Client: The target is Nonstructural protein: MTPPTATQLAEEVKRLAAEYPDKQAACQYFESDTGEPCCIVGHALAKFGYTYADAAKRQWNTGVDVGELFHKGVIALGDGESYDLLDGLREVQSAQDDGLPWGEAVKALSE

The starting minibinder is: LLEEFLRAFDLPAFLGFVEYRYNDYRNLHPGASEAETQAYVAHAARQYVEYEFHLFLKRKAREAQ

In silico complex, binder last:
């Protein structure tokens, strides 16, 4: 599998937040009991073909932020993409973990 | 500035990252040569250090405010 770029992930995160602006999810990427995506980044990763089994096998389902996903090769930085985009995605994740709904958390990508 | 980054650099975490990427690549590509695996890991290691330096510069900019 070719990992999604930070831009691809950010665009899907924006789409999800626009569709479900009031949704709140302070959780891991995938629910271990159902295998379903849980947090906004987990849903976006699932769009690109990742599963709970992938996250568990490669040890990133819990305790790993977006920066570490990049370090682990789960997401990539495409040519000309800024590291600031990874920072924005980490801030979306942090805001969601603090309890903000997706429509508010996604504003980190607009800055 | 580079000296400050190098003093703050978490070498054990970096070495753990290198081992993780090596093993991950071998698991996904068991037929890959050692040279191919090393090239993959070298690329990942460059990106790791570049991103860590980016984060360091961001932190220094905040501290200067």
């Amino acid at each position: 599998m070719t990992p999604p770029t930070a831009t691809q992930l950010a665009e899907e995160v924006k789409r999800l937040a626009a569709e479900y602006p009031d949704k709140q999810a302070a959780c891991q990427y995938f629910e271990s009991d159902t295998g379903e995506p849980c947090c906004i980044v987990g849903h976006a990763l699932a769009k690109f073909g990742y599963t709970y089994a992938d996250a568990a096998k490669r040890q990133w389902n819990t305790g790993v932020d977006v920066g570490e996903l990049f370090h682990k090769g789960v997401i990539a930085l495409g040519d000309g993409e800024s590291y600031d985009l990874l920072d924005g995605l980490r801030e979306v994740q942090s805001a969601q973990d603090d309890g903000l709904p997706w429509g508010e958390a996604v504003k980190a990508l607009s800055e | 500035l580079l000296e400050e980054f190098l003093r703050a650099f978490d070498l054990p975490a970096f070495l753990g990252f290198v081992e993780y990427r090596y093993n991950d690549y071998r698991n996904l590509h068991p037929g890959a040569s050692e040279a191919e695996t090393q090239a993959y890991v070298a690329h990942a290691a460059r990106q790791y250090v570049e991103y860590e330096f980016h984060l360091f510069l961001k932190r220094k900019a905040r501290e200067a405010q």

Consultant: Nothing here is measured; every structure and every effect on binding is a model's prediction.

Client: Binder Arg21 hydrogen-bonds to the target's His71 backbone and rests against Lys72, while binder His54 touches target Tyr83 and Asp84 and hydrogen-bonds to Asp87. Is R21E/H54N expected to increase affinity?

Consultant: No, a large decrease is expected, and no reliable pose emerges. Glutamate cannot donate arginine's hydrogen bond, and asparagine may fall short of Asp87, so either mutation could be responsible.

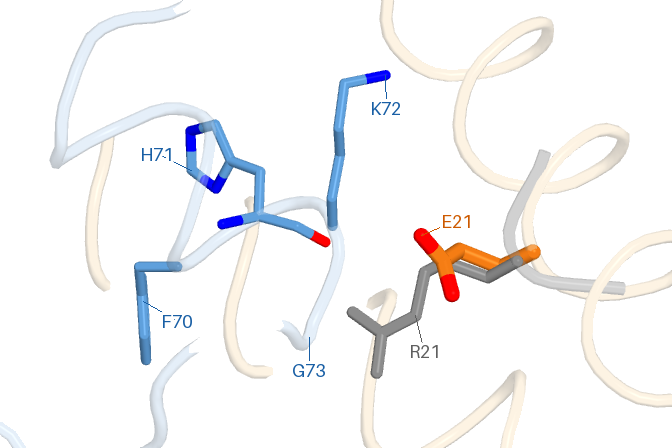
R21E overlaid on the incumbent's pose near target Phe70, His71, Lys72 and Gly73, with the old side chain gray, the new orange and the target blue. The close-ups each come from a single predicted structure, whose polar contacts are dashed; the discussion ignores those that don't recur across predictions.

Client: Binder Tyr20 lies against target Arg58 and Lys72 and hydrogen-bonds to the Arg58 backbone. Any binding benefit from Y20E?

Consultant: None; it's a predicted liability, with an uncertain pose. Although glutamate complements those positive charges, the site probably prefers a ring against their long side chains and a donor for the backbone.

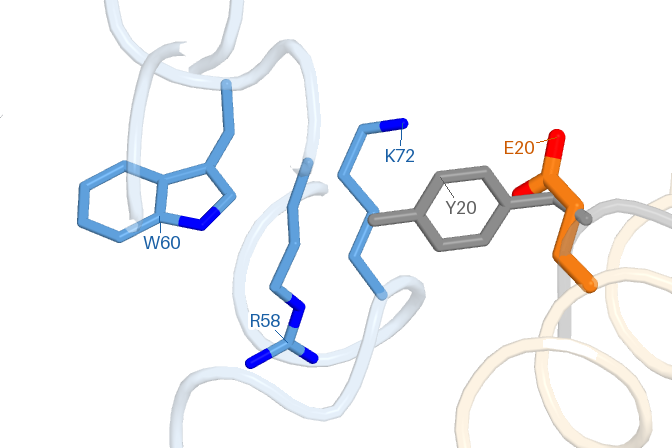
Y20E beside target Arg58, Trp60 and Lys72.

Client: On binder helix 3, Tyr48 touches target His71, and Glu50 contacts and hydrogen-bonds to target Tyr83. Should Y48F/E50K be considered a gain-of-binding variant?

Consultant: No, it's predicted to lose binding, and its placement is unclear. Lysine cannot accept a hydrogen bond as glutamate can, though removing Tyr48's hydroxyl may also matter.

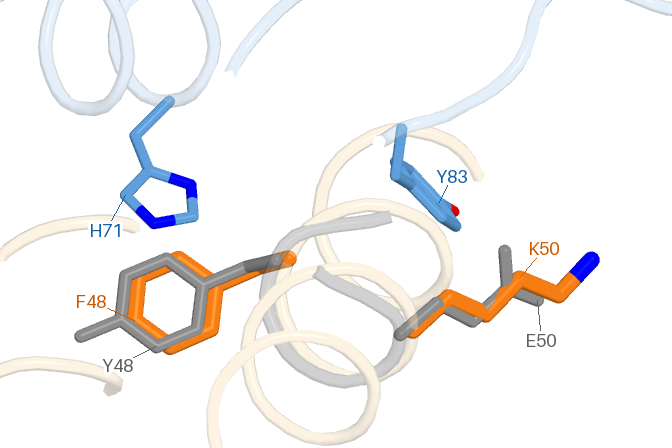
Y48F/E50K with target His71 and Tyr83.

Client: Phe17, on binder helix 2, leans on target His71. Does F17Y give better affinity than the incumbent, still the starting design?

Consultant: No, much poorer predicted affinity, without a dependable pose. Only a hydroxyl is added, so perhaps this spot cannot accommodate the extra length or polarity.

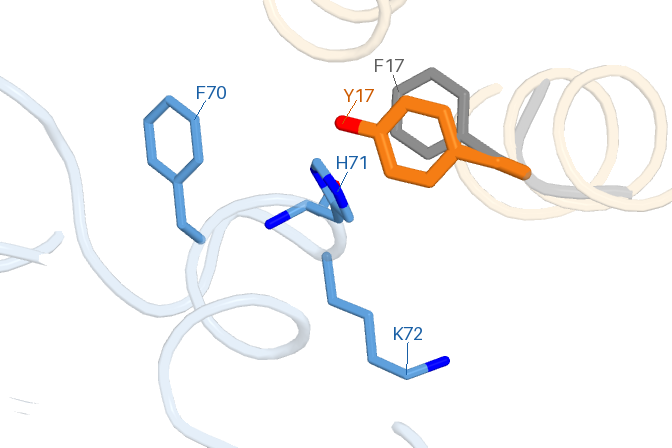
F17Y overlaid on the incumbent's pose near target Phe70, His71 and Lys72.

Client: Binder Asp24 forms a salt bridge with target Arg58. Is D24S expected to increase affinity?

Consultant: No, a large decrease is expected. The model cannot place this variant confidently. Serine is short and neutral, so losing the charge pair is the likely cause.

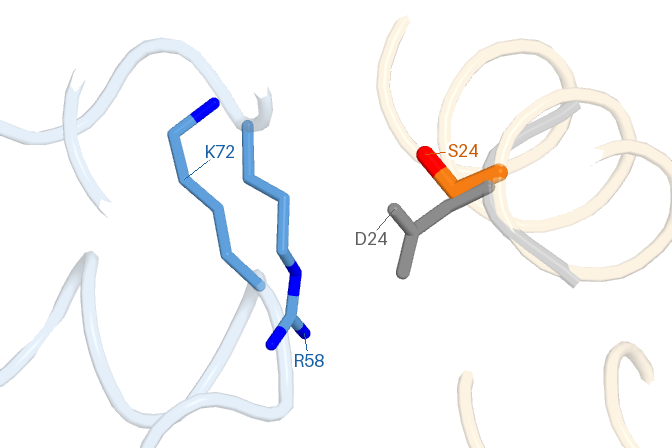
D24S overlaid on the incumbent's pose near target Arg58 and Lys72.

Client: Binder Tyr51 nestles among target Gly67, Phe70, His71, Tyr83 and Leu86 and hydrogen-bonds to Asp87. Any benefit from Y20E/Y51V, which also replaces the ring against target Arg58 and Lys72?

Consultant: None; it's a severe predicted liability with no settled pose. It fares worse than Y20E alone, suggesting that valine is too small to fill Tyr51's largely hydrophobic niche.

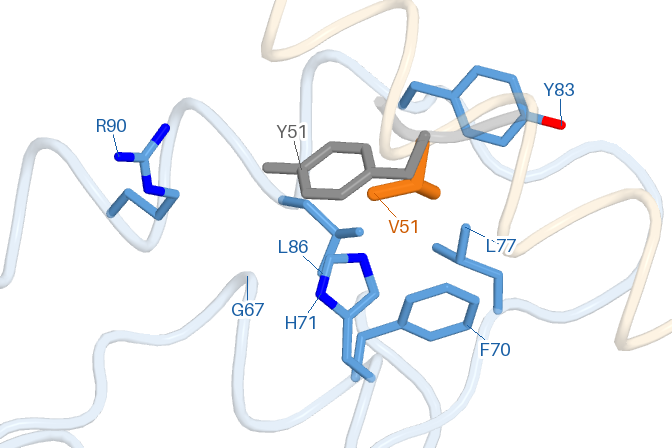
Y51V amid target Gly67, Phe70, His71, Tyr83 and Leu86.

Client: Binder Gln47 touches target Phe70, Glu50 hydrogen-bonds to target Tyr83, and Leu55 grazes target Asp87 and Arg90. Is Q47M/E50A/L55N a gain-of-binding variant?

Consultant: No, modelled binding falls sharply, and the new contacts are uncertain. Alanine cannot keep the Tyr83 hydrogen bond, a plausible cost, but the three effects cannot be separated.

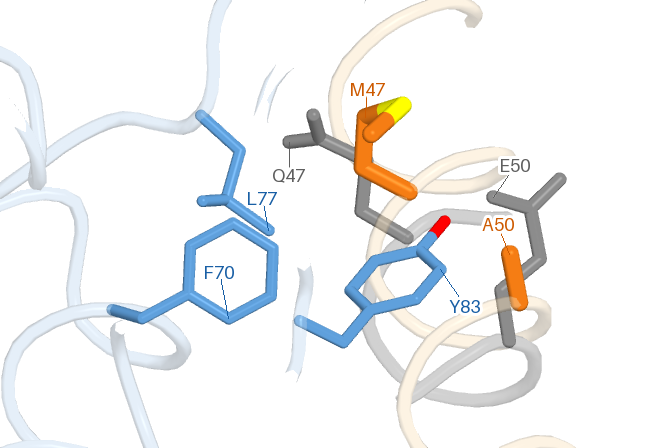
Q47M/E50A near target Phe70, Leu77 and Tyr83.

Client: Does Y51W, enlarging the binder ring that meets target Phe70, His71 and Tyr83, give better affinity than the incumbent?

Consultant: No, poorer affinity is predicted, with no trustworthy pose. Tryptophan may fit the niche badly, and it lacks the hydroxyl that reaches target Asp87.

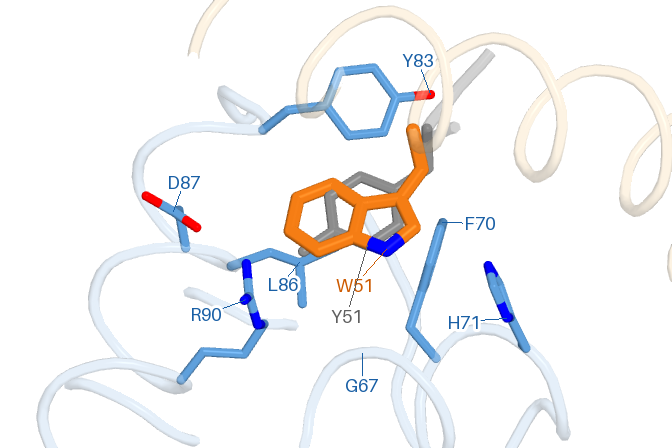
Y51W amid target Phe70, His71, Tyr83, Leu86 and Asp87.

Client: Tyr40, on binder helix 3, makes no lasting target contact. Is Y40D expected to increase affinity?

Consultant: Yes, an increase is expected, and this becomes the incumbent. Asp40 makes no lasting contact either, and binder Arg21 stops touching target Lys72, so the contacts don't explain the gain.

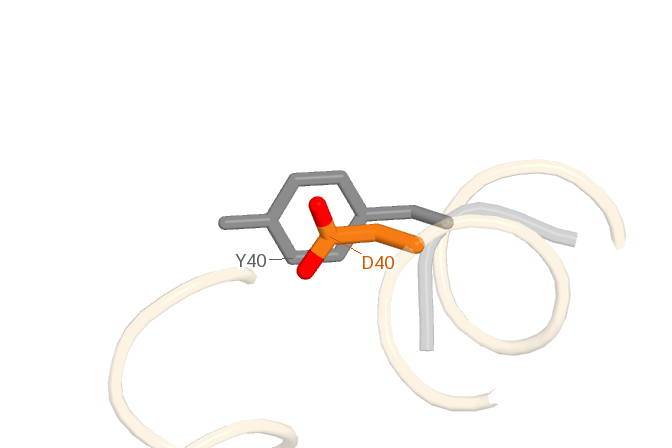
Y40D, with no target residue close enough to draw.

Client: In this incumbent, binder Leu28 touches target Arg58, while Tyr51 and His54 both meet target Tyr83 and hydrogen-bond to Asp87. Any benefit from L28V/Y51F/H54Y?

Consultant: None; it's a predicted liability. Val28 loses hold of Arg58. Phe51 stays in the niche and adds target Arg90, and Tyr54 touches Tyr83 and hydrogen-bonds to target Asp84. Both hydrogen bonds to Asp87 disappear, which may outweigh the new contacts.

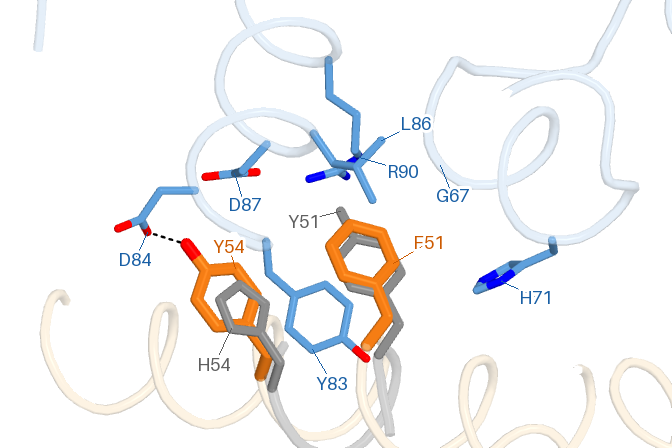
Y51F/H54Y near target Tyr83, Asp84, Asp87 and Arg90.

Client: L28I/Y51E alters the binder's contact with target Arg58 and its ring beside target Leu86 and Asp87. Should it count as gaining binding?

Consultant: No, it loses heavily in the prediction, leaving no clear pose. Glutamate among hydrophobic residues and next to an aspartate is probably unfavorable, although Ile28 could contribute.

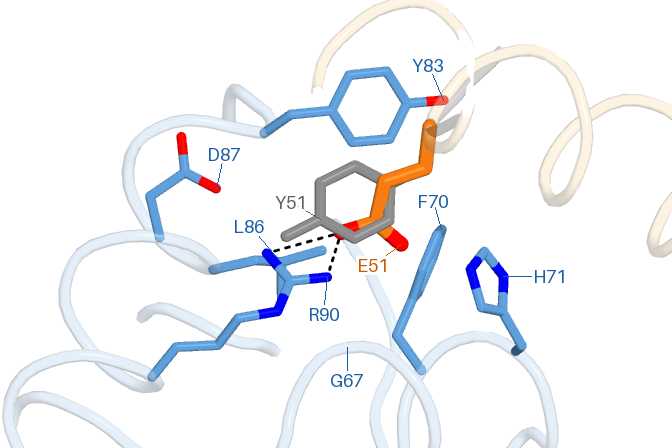
Y51E amid target Phe70, His71, Tyr83, Leu86 and Asp87.

Client: With Y40D in place, binder Asp24 still pairs with target Arg58. Does D24S now give better affinity than the incumbent?

Consultant: No, predicted affinity is again far poorer and the pose unresolved. The same result in two backgrounds strengthens the case for that salt bridge.

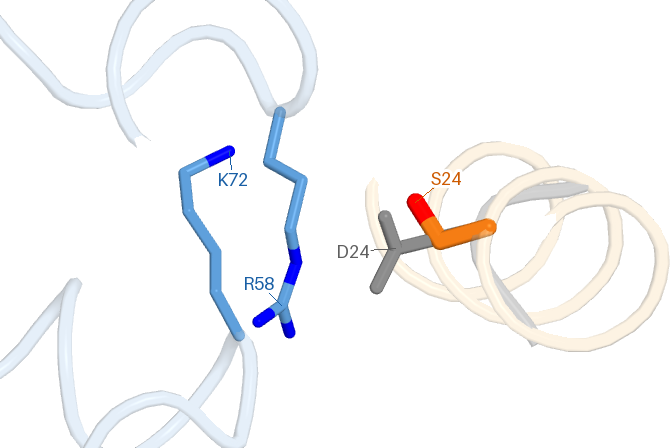
D24S overlaid on the incumbent's pose beside target Arg58 and Lys72.

Client: Is F17P, removing the binder's ring from target His71, expected to increase affinity?

Consultant: No, essentially no change is expected, so the incumbent stays. Pro17 has no persistent target contact, while binder His54 picks up target Asp84. The phenyl ring seems dispensable, even when replaced by a residue that often disturbs helices.

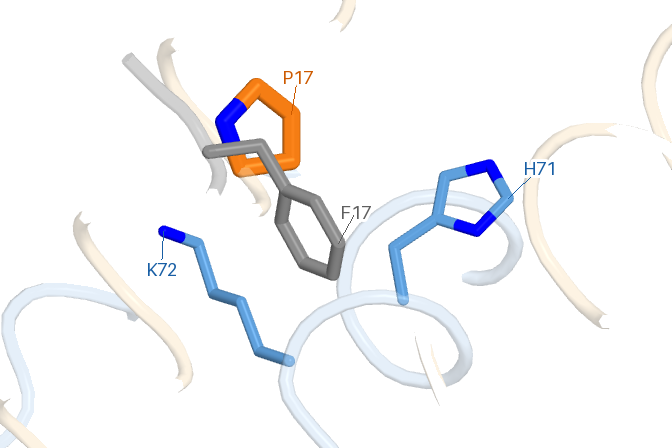
F17P near target His71 and Lys72.

Client: Glu3, on binder helix 1, has no regular target partner, and Phe17 still meets target His71. Any benefit from E3R/F17M?

Consultant: Yes, a large predicted benefit, and both mutations join the incumbent. Arg3 has no regular partner either, and Met17 only brushes His71. Elsewhere, binder Arg21 regains target Lys72, Glu52 hydrogen-bonds to target His71, and His54 touches target Asp84. Flexible methionine may let the helices settle better, but neither mutation is tested alone.

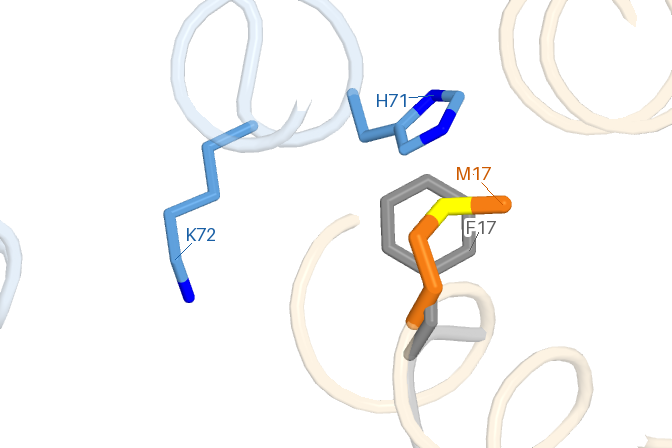
F17M near target His71 and Lys72.

Client: Binder Glu4 and Val18 lack stable target contacts, and Gln47 rests on target Phe70. Should E4Q/V18L/Q47E be considered a gain-of-binding variant?

Consultant: Yes, it gains predicted binding and becomes the incumbent. Glu47 keeps Phe70, Gln4 and Leu18 find no stable partners, and binder His54 lets go of target Asp84. These contacts offer no clear reason for the improvement.

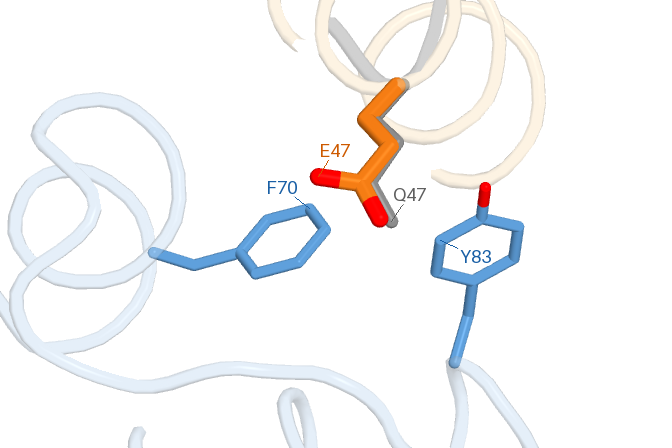
Q47E beside target Phe70 and Tyr83.

Client: Binder Glu47 touches target Phe70, Glu50 hydrogen-bonds to target Tyr83, and Tyr51 fills its niche. Does E47K/E50D/Y51I give better affinity than the incumbent?

Consultant: No, far poorer computed affinity. Lys47 keeps Phe70, but Asp50 touches Tyr83 without a hydrogen bond, and Ile51 loses target Leu86 and Asp87. Binder His54 switches its hydrogen bond from Asp87 to Asp84, and Arg21 leaves target Lys72. The shorter side chains at 50 and 51 probably cannot sustain the polar network.

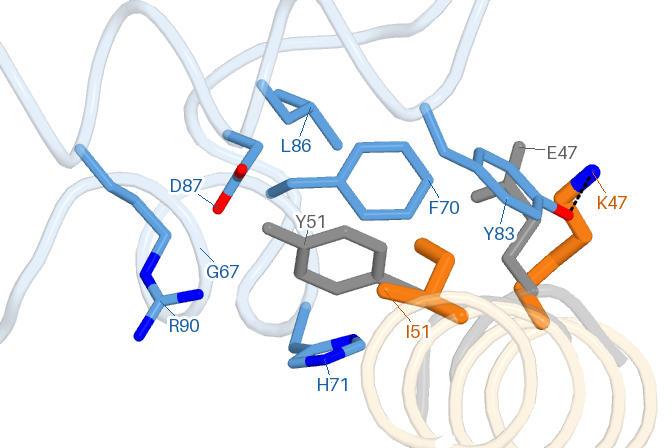
E47K/Y51I near target Phe70, His71, Tyr83, Leu86 and Asp87.

Client: Binder Tyr48 lies on target His71, while Tyr51 and His54 share target Tyr83 and Asp87. Is Y48E/Y51Q/H54M expected to increase affinity?

Consultant: No, a large decrease is expected, with no convincing pose. Removing three rings together probably strips away too much packing surface, though their individual shares are unknown.

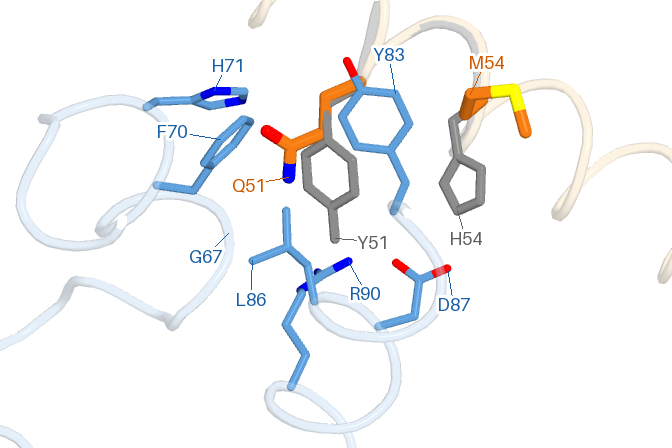
Y51Q/H54M overlaid on the incumbent's pose near target Phe70, His71, Tyr83 and Asp87.

Client: Which design comes out best overall?

Consultant: The one carrying E3R/E4Q/F17M/V18L/Y40D/Q47E, with a confidently modelled interface and far better predicted binding than the start: LLRQFLRAFDLPAFLGMLEYRYNDYRNLHPGASEAETQADVAHAAREYVEYEFHLFLKRKAREAQ

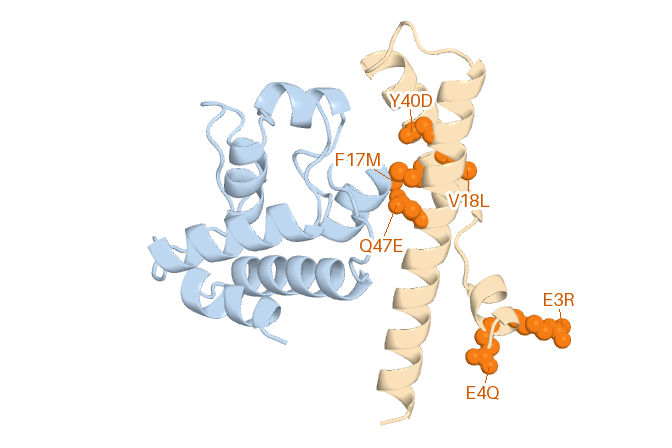
The final complex, with the target pale blue, the binder pale orange and the side chains that differ from the start as orange spheres.

Client: What does this target want from a binder?

Consultant: On binder helix 3, the predictions favor tyrosine at 51, its ring against target Phe70, His71, Tyr83 and Leu86 and its hydroxyl at Asp87. Every variant replacing it fares worse, although only tryptophan is tried alone. Combined mutations also support keeping Tyr48 against target His71, Glu50 as a long acceptor for target Tyr83, and His54 as a second donor to Asp87. Binder Glu52 hydrogen-bonds to His71 and Lys58 pairs with target Asp84 and Asp87, but neither is varied.

On helix 2, they favor surrounding target Arg58 with Asp24's negative charge, Tyr20's ring and hydroxyl and, less certainly, Leu28's hydrophobic side chain, while Arg21 donates to the His71 backbone. Position 17 needs no ring: methionine lies against target His71 and Lys72 in the final model.

The predictions argue against tyrosine at 17, glutamate at 20, serine at 24, and small, charged or oversized residues at 51. The predicted gains all leave the central residues intact and change peripheral or noncontacting positions.